Designing a Minibinder Against Carbonic Anhydrase

The target is carbonic anhydrase: MRERDPDFFLRLSQQQSPEYLWIGCSDSRVPANEIVDLPPGELFVHRNVANVVVHSDLNCLSVMQYAVDVLKVKHIIVTGHYGCGGVRAALLGMRLGLIDNWLRHVQDVFQKHQAEVMALESESERVNRLCELNVIEQVVNVCHTTVIQEAWARGQGVAVHGWIYGLEDGHAHSLHLGVSGIEELEPKYHEALAGLITLPNS

The starting minibinder is: GHHLTDEEEIALLEIKMRGATQFFIRFNNGDYTEDELEMGIDFYRDLIRRRAKYPGHREARIGHEFFTFALKEIEAEYALFQ

This is the structural model for those sequences.
């Protein structure tokens, strides 16, 4: 049984284009618009395990290219969440099967920051710090994609942000990574990292 | 009857592209019925097929990888109703 006529897609075509691309974790079932407190029509959404951006992942790259080149989004928000099961699995070196290949990307983040993560005493603290570090590293990865670098080279305004969401408190927290050009990336990356170390309960 | 020029057909495909985009936004928000998924699959397949007729036109090429990815996602969800 078919629903209504061809006007369905025509009516959809008349809605305003979204202003945001949201990249988040597939294990979080909270709607992205509730996380960022925006109307659902403002967000173009991509989800994967542990909100990873891989430069050979054509699925993520195709969504990003479409959002930037066609939809002309003004913002890309990489959002992780505390207590992420994928991040926990990567930290603990769990052997889950084929997903281990994907989680290697999170293990690489862990290995890069191993001393900082392991300086924390509890597993919960280590997992949550790795969640934050993973978001920061994935923002860097977004900025290094050809999609973003070409957009910036042509003068297109797009900013890349990193947020972390707490399921228990229901709030998203900025990691203070608003990168609007390649020249800003390195200093803002180091400031974000320093901000994690110097804040209580970071 | 009259036939649309290639430029006119590409312009119509751009309108259809916007409809497909908005449908995928609703899809990601869980806002769909089984019938709407079936309609979306038919719409995406037709869009991809018609755009393939114009491989030299950027307006018809841009986003091909996205539409291909999105169609697979919609198809996977529809299969859960079968």
């Amino acid at each position: 049984m078919r629903e209504r006529d061809p006007d369905f897609f025509l009516r959809l075509s008349q809605q305003q284009s979204p202003e945001y691309l949201w990249i988040g974790c597939s294990d979080s079932r909270v709607p992205a618009n509730e996380i960022v407190d925006l109307p659902p029509g403002e967000l173009f959404v991509h989800r994967n395990v542990a909100n990873v951006v891989v430069h050979s992942d054509l699925n993520c790259l195709s969504v990003m290219q479409y959002a930037v080149d066609v939809l002309k989004v003004k913002h890309i928000i990489v959002t992780g969440h505390y207590g992420c099961g994928g991040v926990r699995a990567a930290l603990l070196g769990m052997r889950l099967g084929l997903i281990d290949n994907w989680l290697r990307h999170v293990q690489d983040v862990f290995q890069k920051h191993q001393a900082e993560v392991m300086a924390l005493e509890s597993e919960s603290e280590r997992v949550n710090r790795l969640c934050e570090l993973n978001v920061i590293e994935q923002v860097v990865n977004v900025c290094h994609t050809t999609v973003i670098q070409e957009a910036w080279a042509r003068g297109q305004g797009v900013a890349v942000h990193g947020w972390i969401y707490g399921l228990e408190d229901g709030h998203a927290h900025s990691l203070h990574l608003g990168v609007s050009g390649i020249e800003e990336l390195e200093p803002k990356y180091h400031e974000a990292l320093a901000g994690l170390i110097t804040l209580p309960n970071s | 009857g009259h036939h649309l020029t290639d430029e006119e057909e590409i312009a119509l495909l751009e309108i259809k592209m916007r409809g497909a985009t908005q449908f995928f936004i609703r899809f990601n928000n869980g806002d769909y019925t089984e019938d709407e998924l079936e309609m979306g699959i038919d719409f995406y397949r037709d869009l991809i097929r018609r755009r393939a007729k114009y491989p030299g036109h950027r307006e018809a090429r841009i986003g091909h990888e996205f539409f291909t990815f999105a169609l697979k996602e919609i198809e996977a969800e529809y299969a859960l109703f079968q």

All structures and binding outcomes described here are computed predictions, not laboratory measurements.

Round 1 changes the binder by Glu38Asp, Asp42Ile and Glu65Asp, and the variant ranks about level with the start. In the binder's second helix, residue 38 trades a glancing contact with target Arg2 for a salt bridge to target Arg4, which Ile42 only brushes. In the third helix, Asp65 still grazes target Ser62 but no longer reaches Gln65. The starting design is kept.

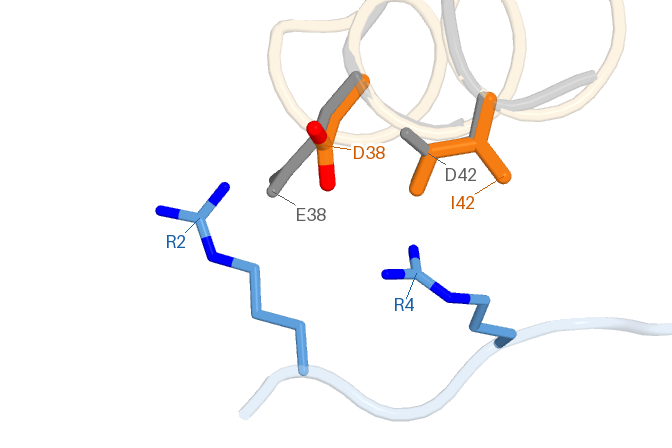
Glu38Asp and Asp42Ile near target Arg2 and Arg4, with old side chains in gray, new ones in orange and target residues in blue. Each close-up shows one of several predicted models, with close polar atoms joined by dashes; the text follows the consensus of the predictions, so the two can differ.

Round 2 tries Ile25Leu, Gly40Ile and Phe69Tyr, which together rank far lower. The variant cannot be placed reliably on the target, so its contacts are unknown. Previously, first-helix Ile25 lay against target Pro18 and Phe44, Gly40 skimmed target Phe9, and Phe69 met target His46, Asn59 and Val63. Altered branching, added bulk or a new hydroxyl could each disturb that fit.

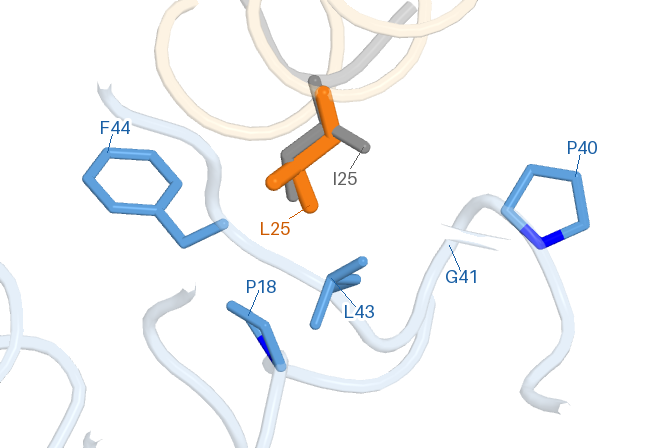
Ile25Leu beside target Pro18, Pro40, Gly41, Leu43 and Phe44.

With Phe23Val and Ile62Lys, round 3 ranks far below the start, and no dependable binding position emerges. Binder Phe23 had covered Phe8, Phe9 and Leu12 on a target helix, while Ile62 rested on target Val70. Shrinking one side chain and charging the other probably weakens both hydrophobic contacts.

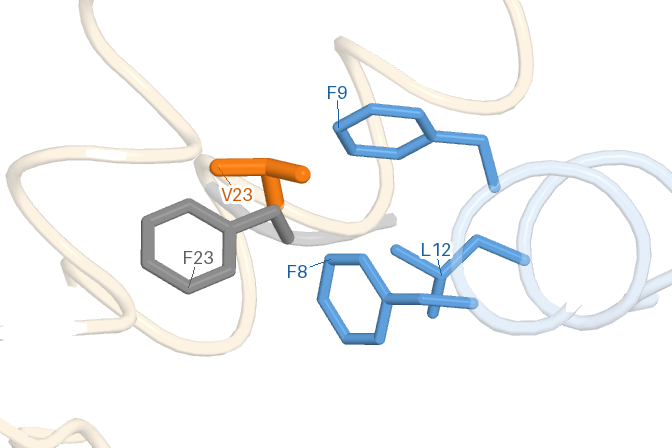
Phe23Val beside target Phe8, Phe9 and Leu12.

Round 4 pairs Glu38Asp with Arg51Ile and ranks higher. Asp38 now lies against target Arg2 and forms a salt bridge with it, while second-helix residue 51 has no lasting target contact before or after. Binder Arg58 also gains a salt bridge to target Asp69, and Ile62 reaches target Tyr66. Since Asp38 brought no net gain in round 1, it cannot simply take the credit. Both changes are carried forward in the best design so far.

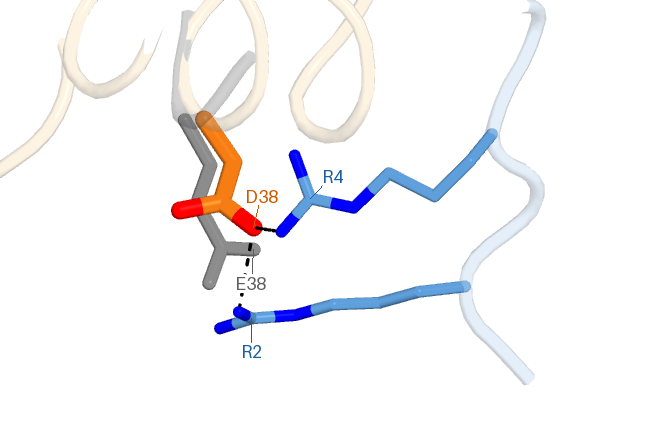
Glu38Asp near target Arg2 and Arg4.

Round 5 introduces Gly19Ala, Phe23Leu and Asp38Ala, and the result ranks far lower than the best design so far. In the first helix, Ala19 sits more firmly against target Phe9, Leu12 and Ser13 than glycine did, but Leu23 loses Phe9. Ala38 gives up the salt bridge to target Arg2. The lost ring and charge may outweigh the added contact, or the new methyl group may crowd a close approach.

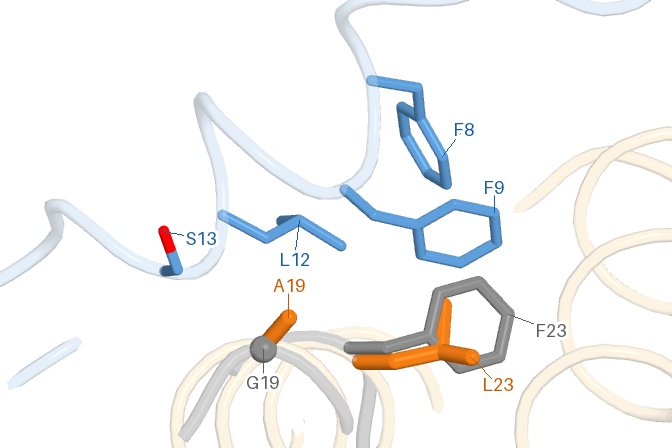
Phe23Leu and Gly19Ala beside target Phe8, Phe9, Leu12 and Ser13.

Tyr54Phe and Glu65Leu, in round 6, leave the ranking essentially unchanged. Binder residue 54 is in a loop and holds no steady contact with either ring. Leu65 only grazes target Ser62, as glutamate did, so its hydrophobic surface seems little used here. Neither change is kept.

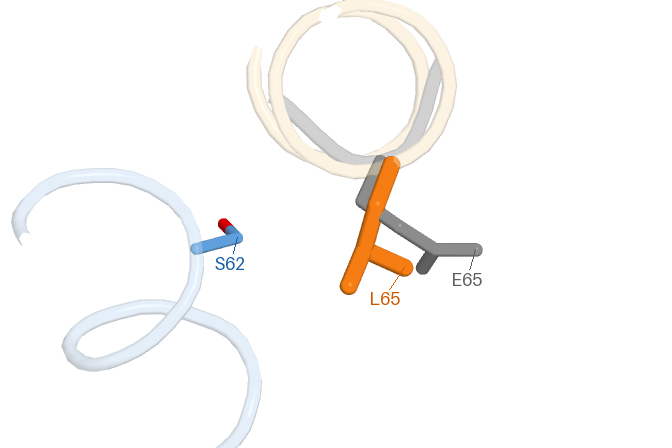
Glu65Leu near target Ser62.

In round 7, Phe43Arg and Arg58Ile rank far lower. The binder adopts a different position, with Arg43 pairing with target Asp37 where Phe43 had lain against target Phe9. Third-helix residue 58 loses its salt bridge to target Asp69 and leaves the interface, also ending a close approach to the like-charged target Arg154. The new salt bridge appears to be poor compensation for the original contacts.

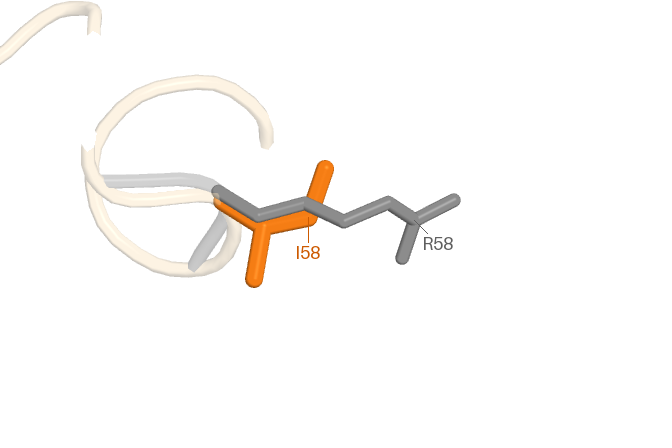
Arg58Ile, with the old binder laid onto the new pose and no target residue near enough to draw.

Round 8 makes Arg26Glu and Gly40Lys. The pair ranks far lower, and the prediction settles on no trustworthy complex. Binder Arg26 had leaned on target Leu12, a contact the shorter glutamate may not keep. Gly40 lay just beside target Phe9, and as in round 2, a large side chain there may lack room.

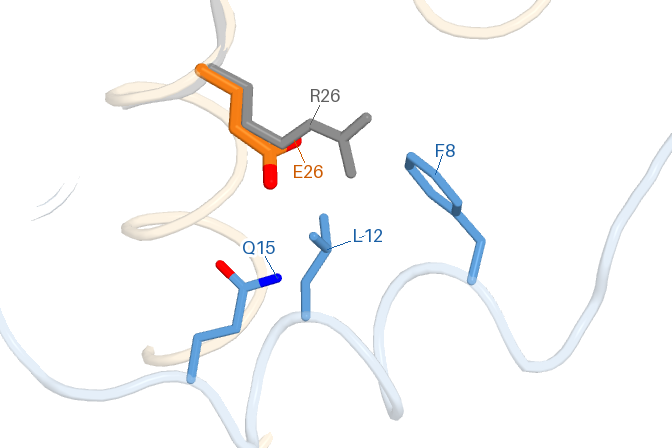
Arg26Glu near target Phe8, Leu12 and Gln15, with the variant laid onto the earlier design's pose.

Phe24Glu, Asp38Glu and Phe66His make up round 9, which ranks far lower. Again the binder's placement is uncertain. Its Phe24 and Phe66 had both met Phe44 on a target strand, with Phe66 also touching target Val63 and Tyr66. Polar replacements on this hydrophobic surface are likelier culprits than Glu38, which retains the charge that paired with target Arg2.

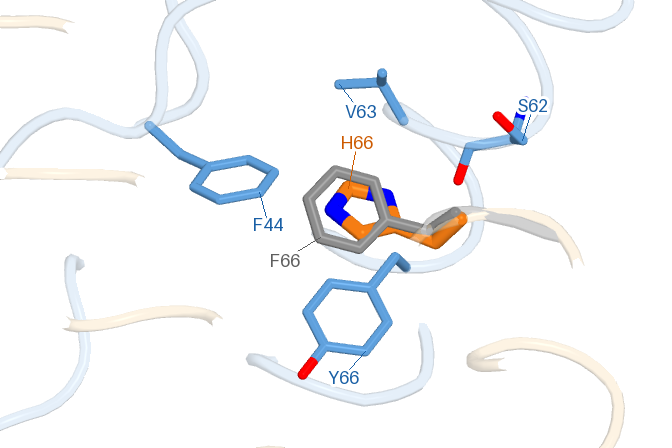
Phe66His beside target Phe44, Ser62, Val63 and Tyr66, with the variant laid onto the earlier design's pose.

Round 10 tests Phe43Tyr and Glu59Lys, and the rank hardly moves. Tyr43 preserves the aromatic contact with target Phe9. Third-helix residue 59 rests on target Val70 with either charge, which suggests that the hydrocarbon part of its side chain makes the contact. The round 4 design stays.

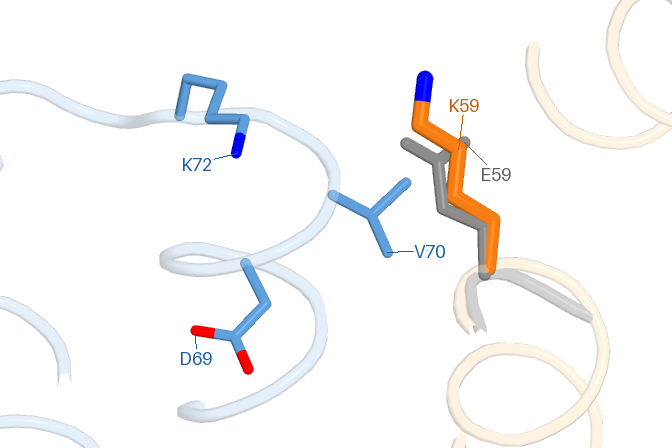
Glu59Lys near target Asp69, Val70 and Lys72.

Round 11 combines Lys16Met, Ala60Phe and Glu65Leu, and this variant ranks higher. Leu65 now sits firmly against target Ser62. Binder Met17 gains contact with target Tyr66 and Phe66 with Ser62, while Phe69 exchanges target His46 and Val63 for Leu58. Residues 16 and 60, in the first and third helices, make no stable target contact in either form. Because Leu65 brought no gain in round 6, they may help indirectly by adjusting how the helices sit, though the contacts do not establish this. All three changes enter the best design so far.

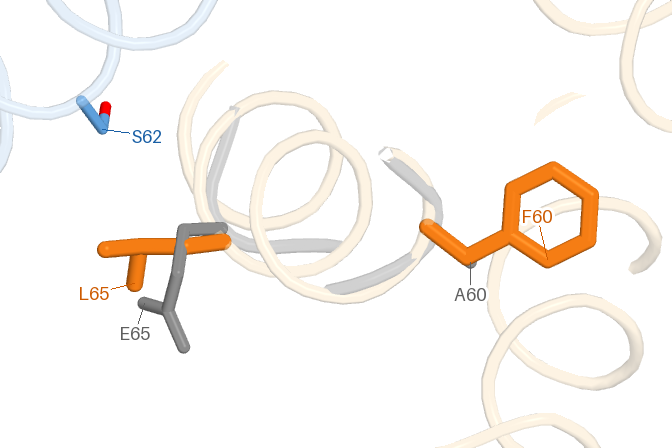
Glu65Leu and Ala60Phe, with target Ser62.

Arg18Tyr, Asn29Lys and Phe69Trp follow in round 12 and rank lower. First-helix Tyr18 touches target Ser13 and Leu71 but loses arginine's hydrogen bond to the Ser13 backbone. Lys29, like asparagine, just brushes target Asn33. Trp69 keeps target Asn59 and trades Leu58 for His46 and Val63, while binder Asn28 no longer lies against target Val45, nor Phe66 against Ser62. The larger rings may displace their neighbors.

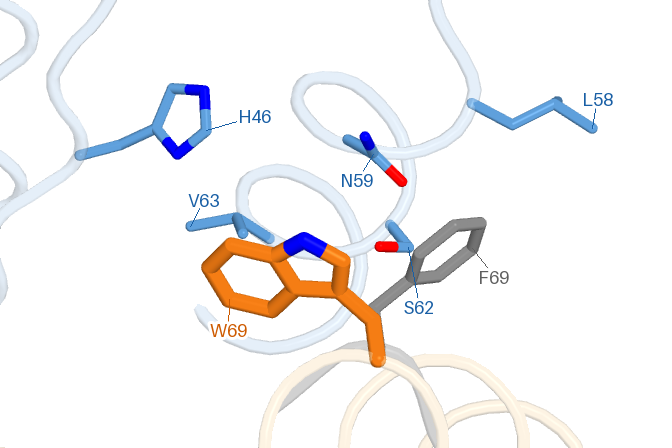
Phe69Trp among target His46, Leu58, Asn59, Ser62 and Val63.

Round 13, with Met17Ile, Gln22Met and Arg58Leu, also ranks below the best design so far. Ile17 scarcely reaches target Tyr66, on which methionine rested. Met22 keeps the contacts with target Leu12 and Gln15 but cannot reproduce glutamine's hydrogen bond to the Gln16 backbone. Leu58 loses the salt bridge to target Asp69. Hydrophobic side chains seem poor substitutes where the target offers a polar partner.

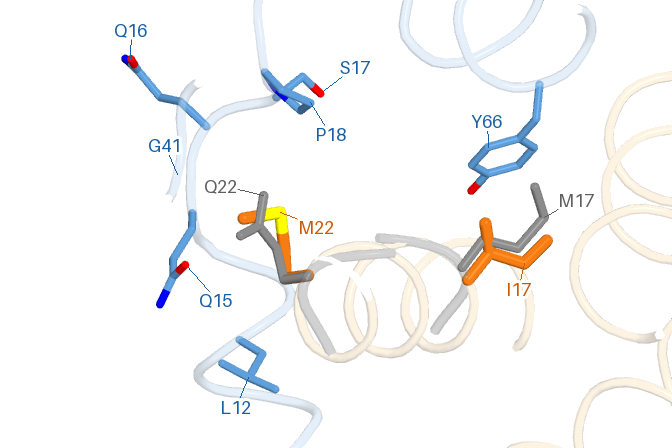
Gln22Met and Met17Ile near target Leu12, Gln15, Gln16 and Tyr66.

For round 14 the changes are Ile25Tyr, Met39Arg and Arg58Met, and the design ranks far lower. Tyr25 leaves target Pro18, Gly41 and Phe44 for Pro40, Leu43, Val45 and a hydrogen bond to Asn33. Second-helix Arg39 hydrogen bonds to the backbone of target Asp5 and Pro6, but loses methionine's contact with Phe8 and brings positive charge close to Arg4. Met58 drops the bridge to target Asp69. Target Arg2 switches from binder Asp38 to Asp31 and lies near binder Arg26. Repulsion and lost packing plausibly outweigh the new bonds.

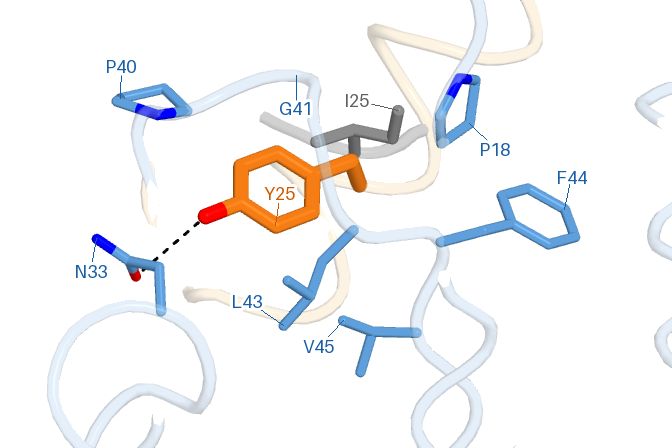
Ile25Tyr among target Pro18, Asn33, Pro40, Leu43, Phe44 and Val45.

Round 15 applies Phe23Leu, Arg26His and Asp38Gly, giving a lower rank. Leu23 keeps target Phe9 and Leu12 but misses Phe8, which binder Met39 also loses. His26 no longer holds target Leu12, and Gly38 forfeits the salt bridges to target Arg2 and Arg4. As in round 5, leucine covers less of the patch than phenylalanine, although the loss of the acid again obscures its share of the decline.

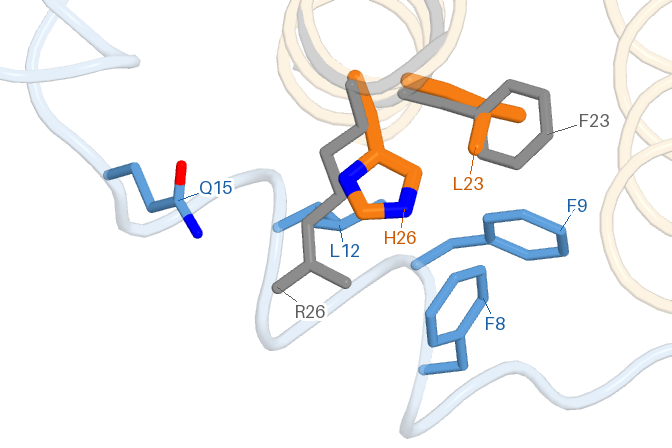
Phe23Leu and Arg26His near target Phe8, Phe9, Leu12 and Gln15.

Round 16 brings Asp38Glu and Phe43Tyr, with no appreciable change in rank. Glu38 loses target Arg2 but keeps the salt bridge to Arg4, and Tyr43 stays against target Phe9. Retaining an acid and an aromatic ring appears sufficient at these positions. Neither change is adopted.

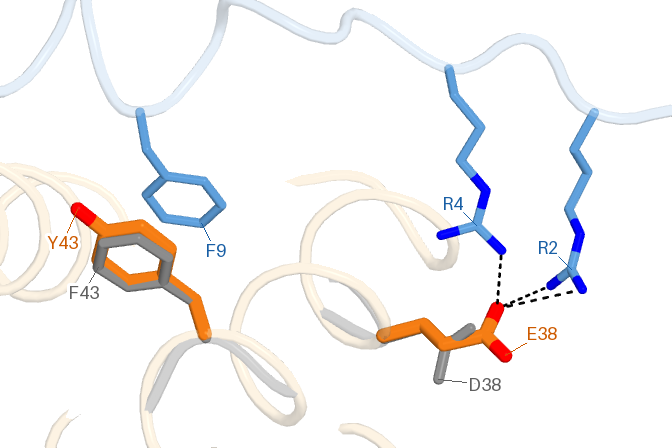
Asp38Glu and Phe43Tyr near target Arg2, Arg4 and Phe9.

The best design overall comes from round 11 and carries Lys16Met, Glu38Asp, Arg51Ile, Ala60Phe and Glu65Leu. It ranks far higher than the start, and its interface is predicted with confidence.

Its sequence is: GHHLTDEEEIALLEIMMRGATQFFIRFNNGDYTEDELDMGIDFYRDLIRRIAKYPGHREFRIGHLFFTFALKEIEAEYALFQ

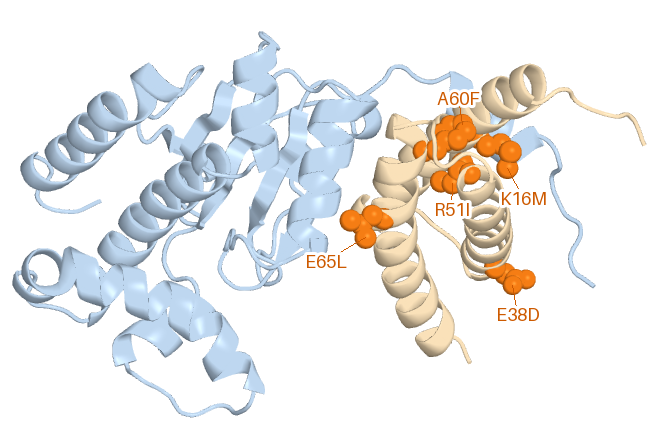
The whole final complex, with the target in pale blue, the binder in pale orange and side chains that differ from the start as orange spheres.

The predictions favor a binder that covers the target's hydrophobic patches closely. Binder Phe23, Met39 and an aromatic residue at 43 cover the patch formed by target Phe8, Phe9 and Leu12. Binder Phe24, Ile25 and Phe66 gather around target Phe44, while Met17, Thr21, Ile62, Phe66 and Phe67 surround target Tyr66. Binder Leu65 and Phe69 extend the interface along target Ser62, Leu58 and Asn59.

Around these patches, the favored polar residues have specific partners. Binder Arg18, Gln22 and Asn28 hydrogen bond to the target backbone, and Thr21 to target Tyr66. Binder Asp35, Asp42 and either acid at 38 face target Arg2 and Arg4, and binder Arg58 pairs with target Asp69. Hydrophobic residues at binder positions 16, 51 and 60 accompany the gains without steadily touching the target.

The predictions argue against shrinking Phe23, putting polar groups in the hydrophobic contacts, enlarging Gly40, Ile25 or Phe69, removing the charge at 38 or 58, and placing positive charge beside target Arg4. Every round changes several residues at once, so these preferences are inferences from combinations.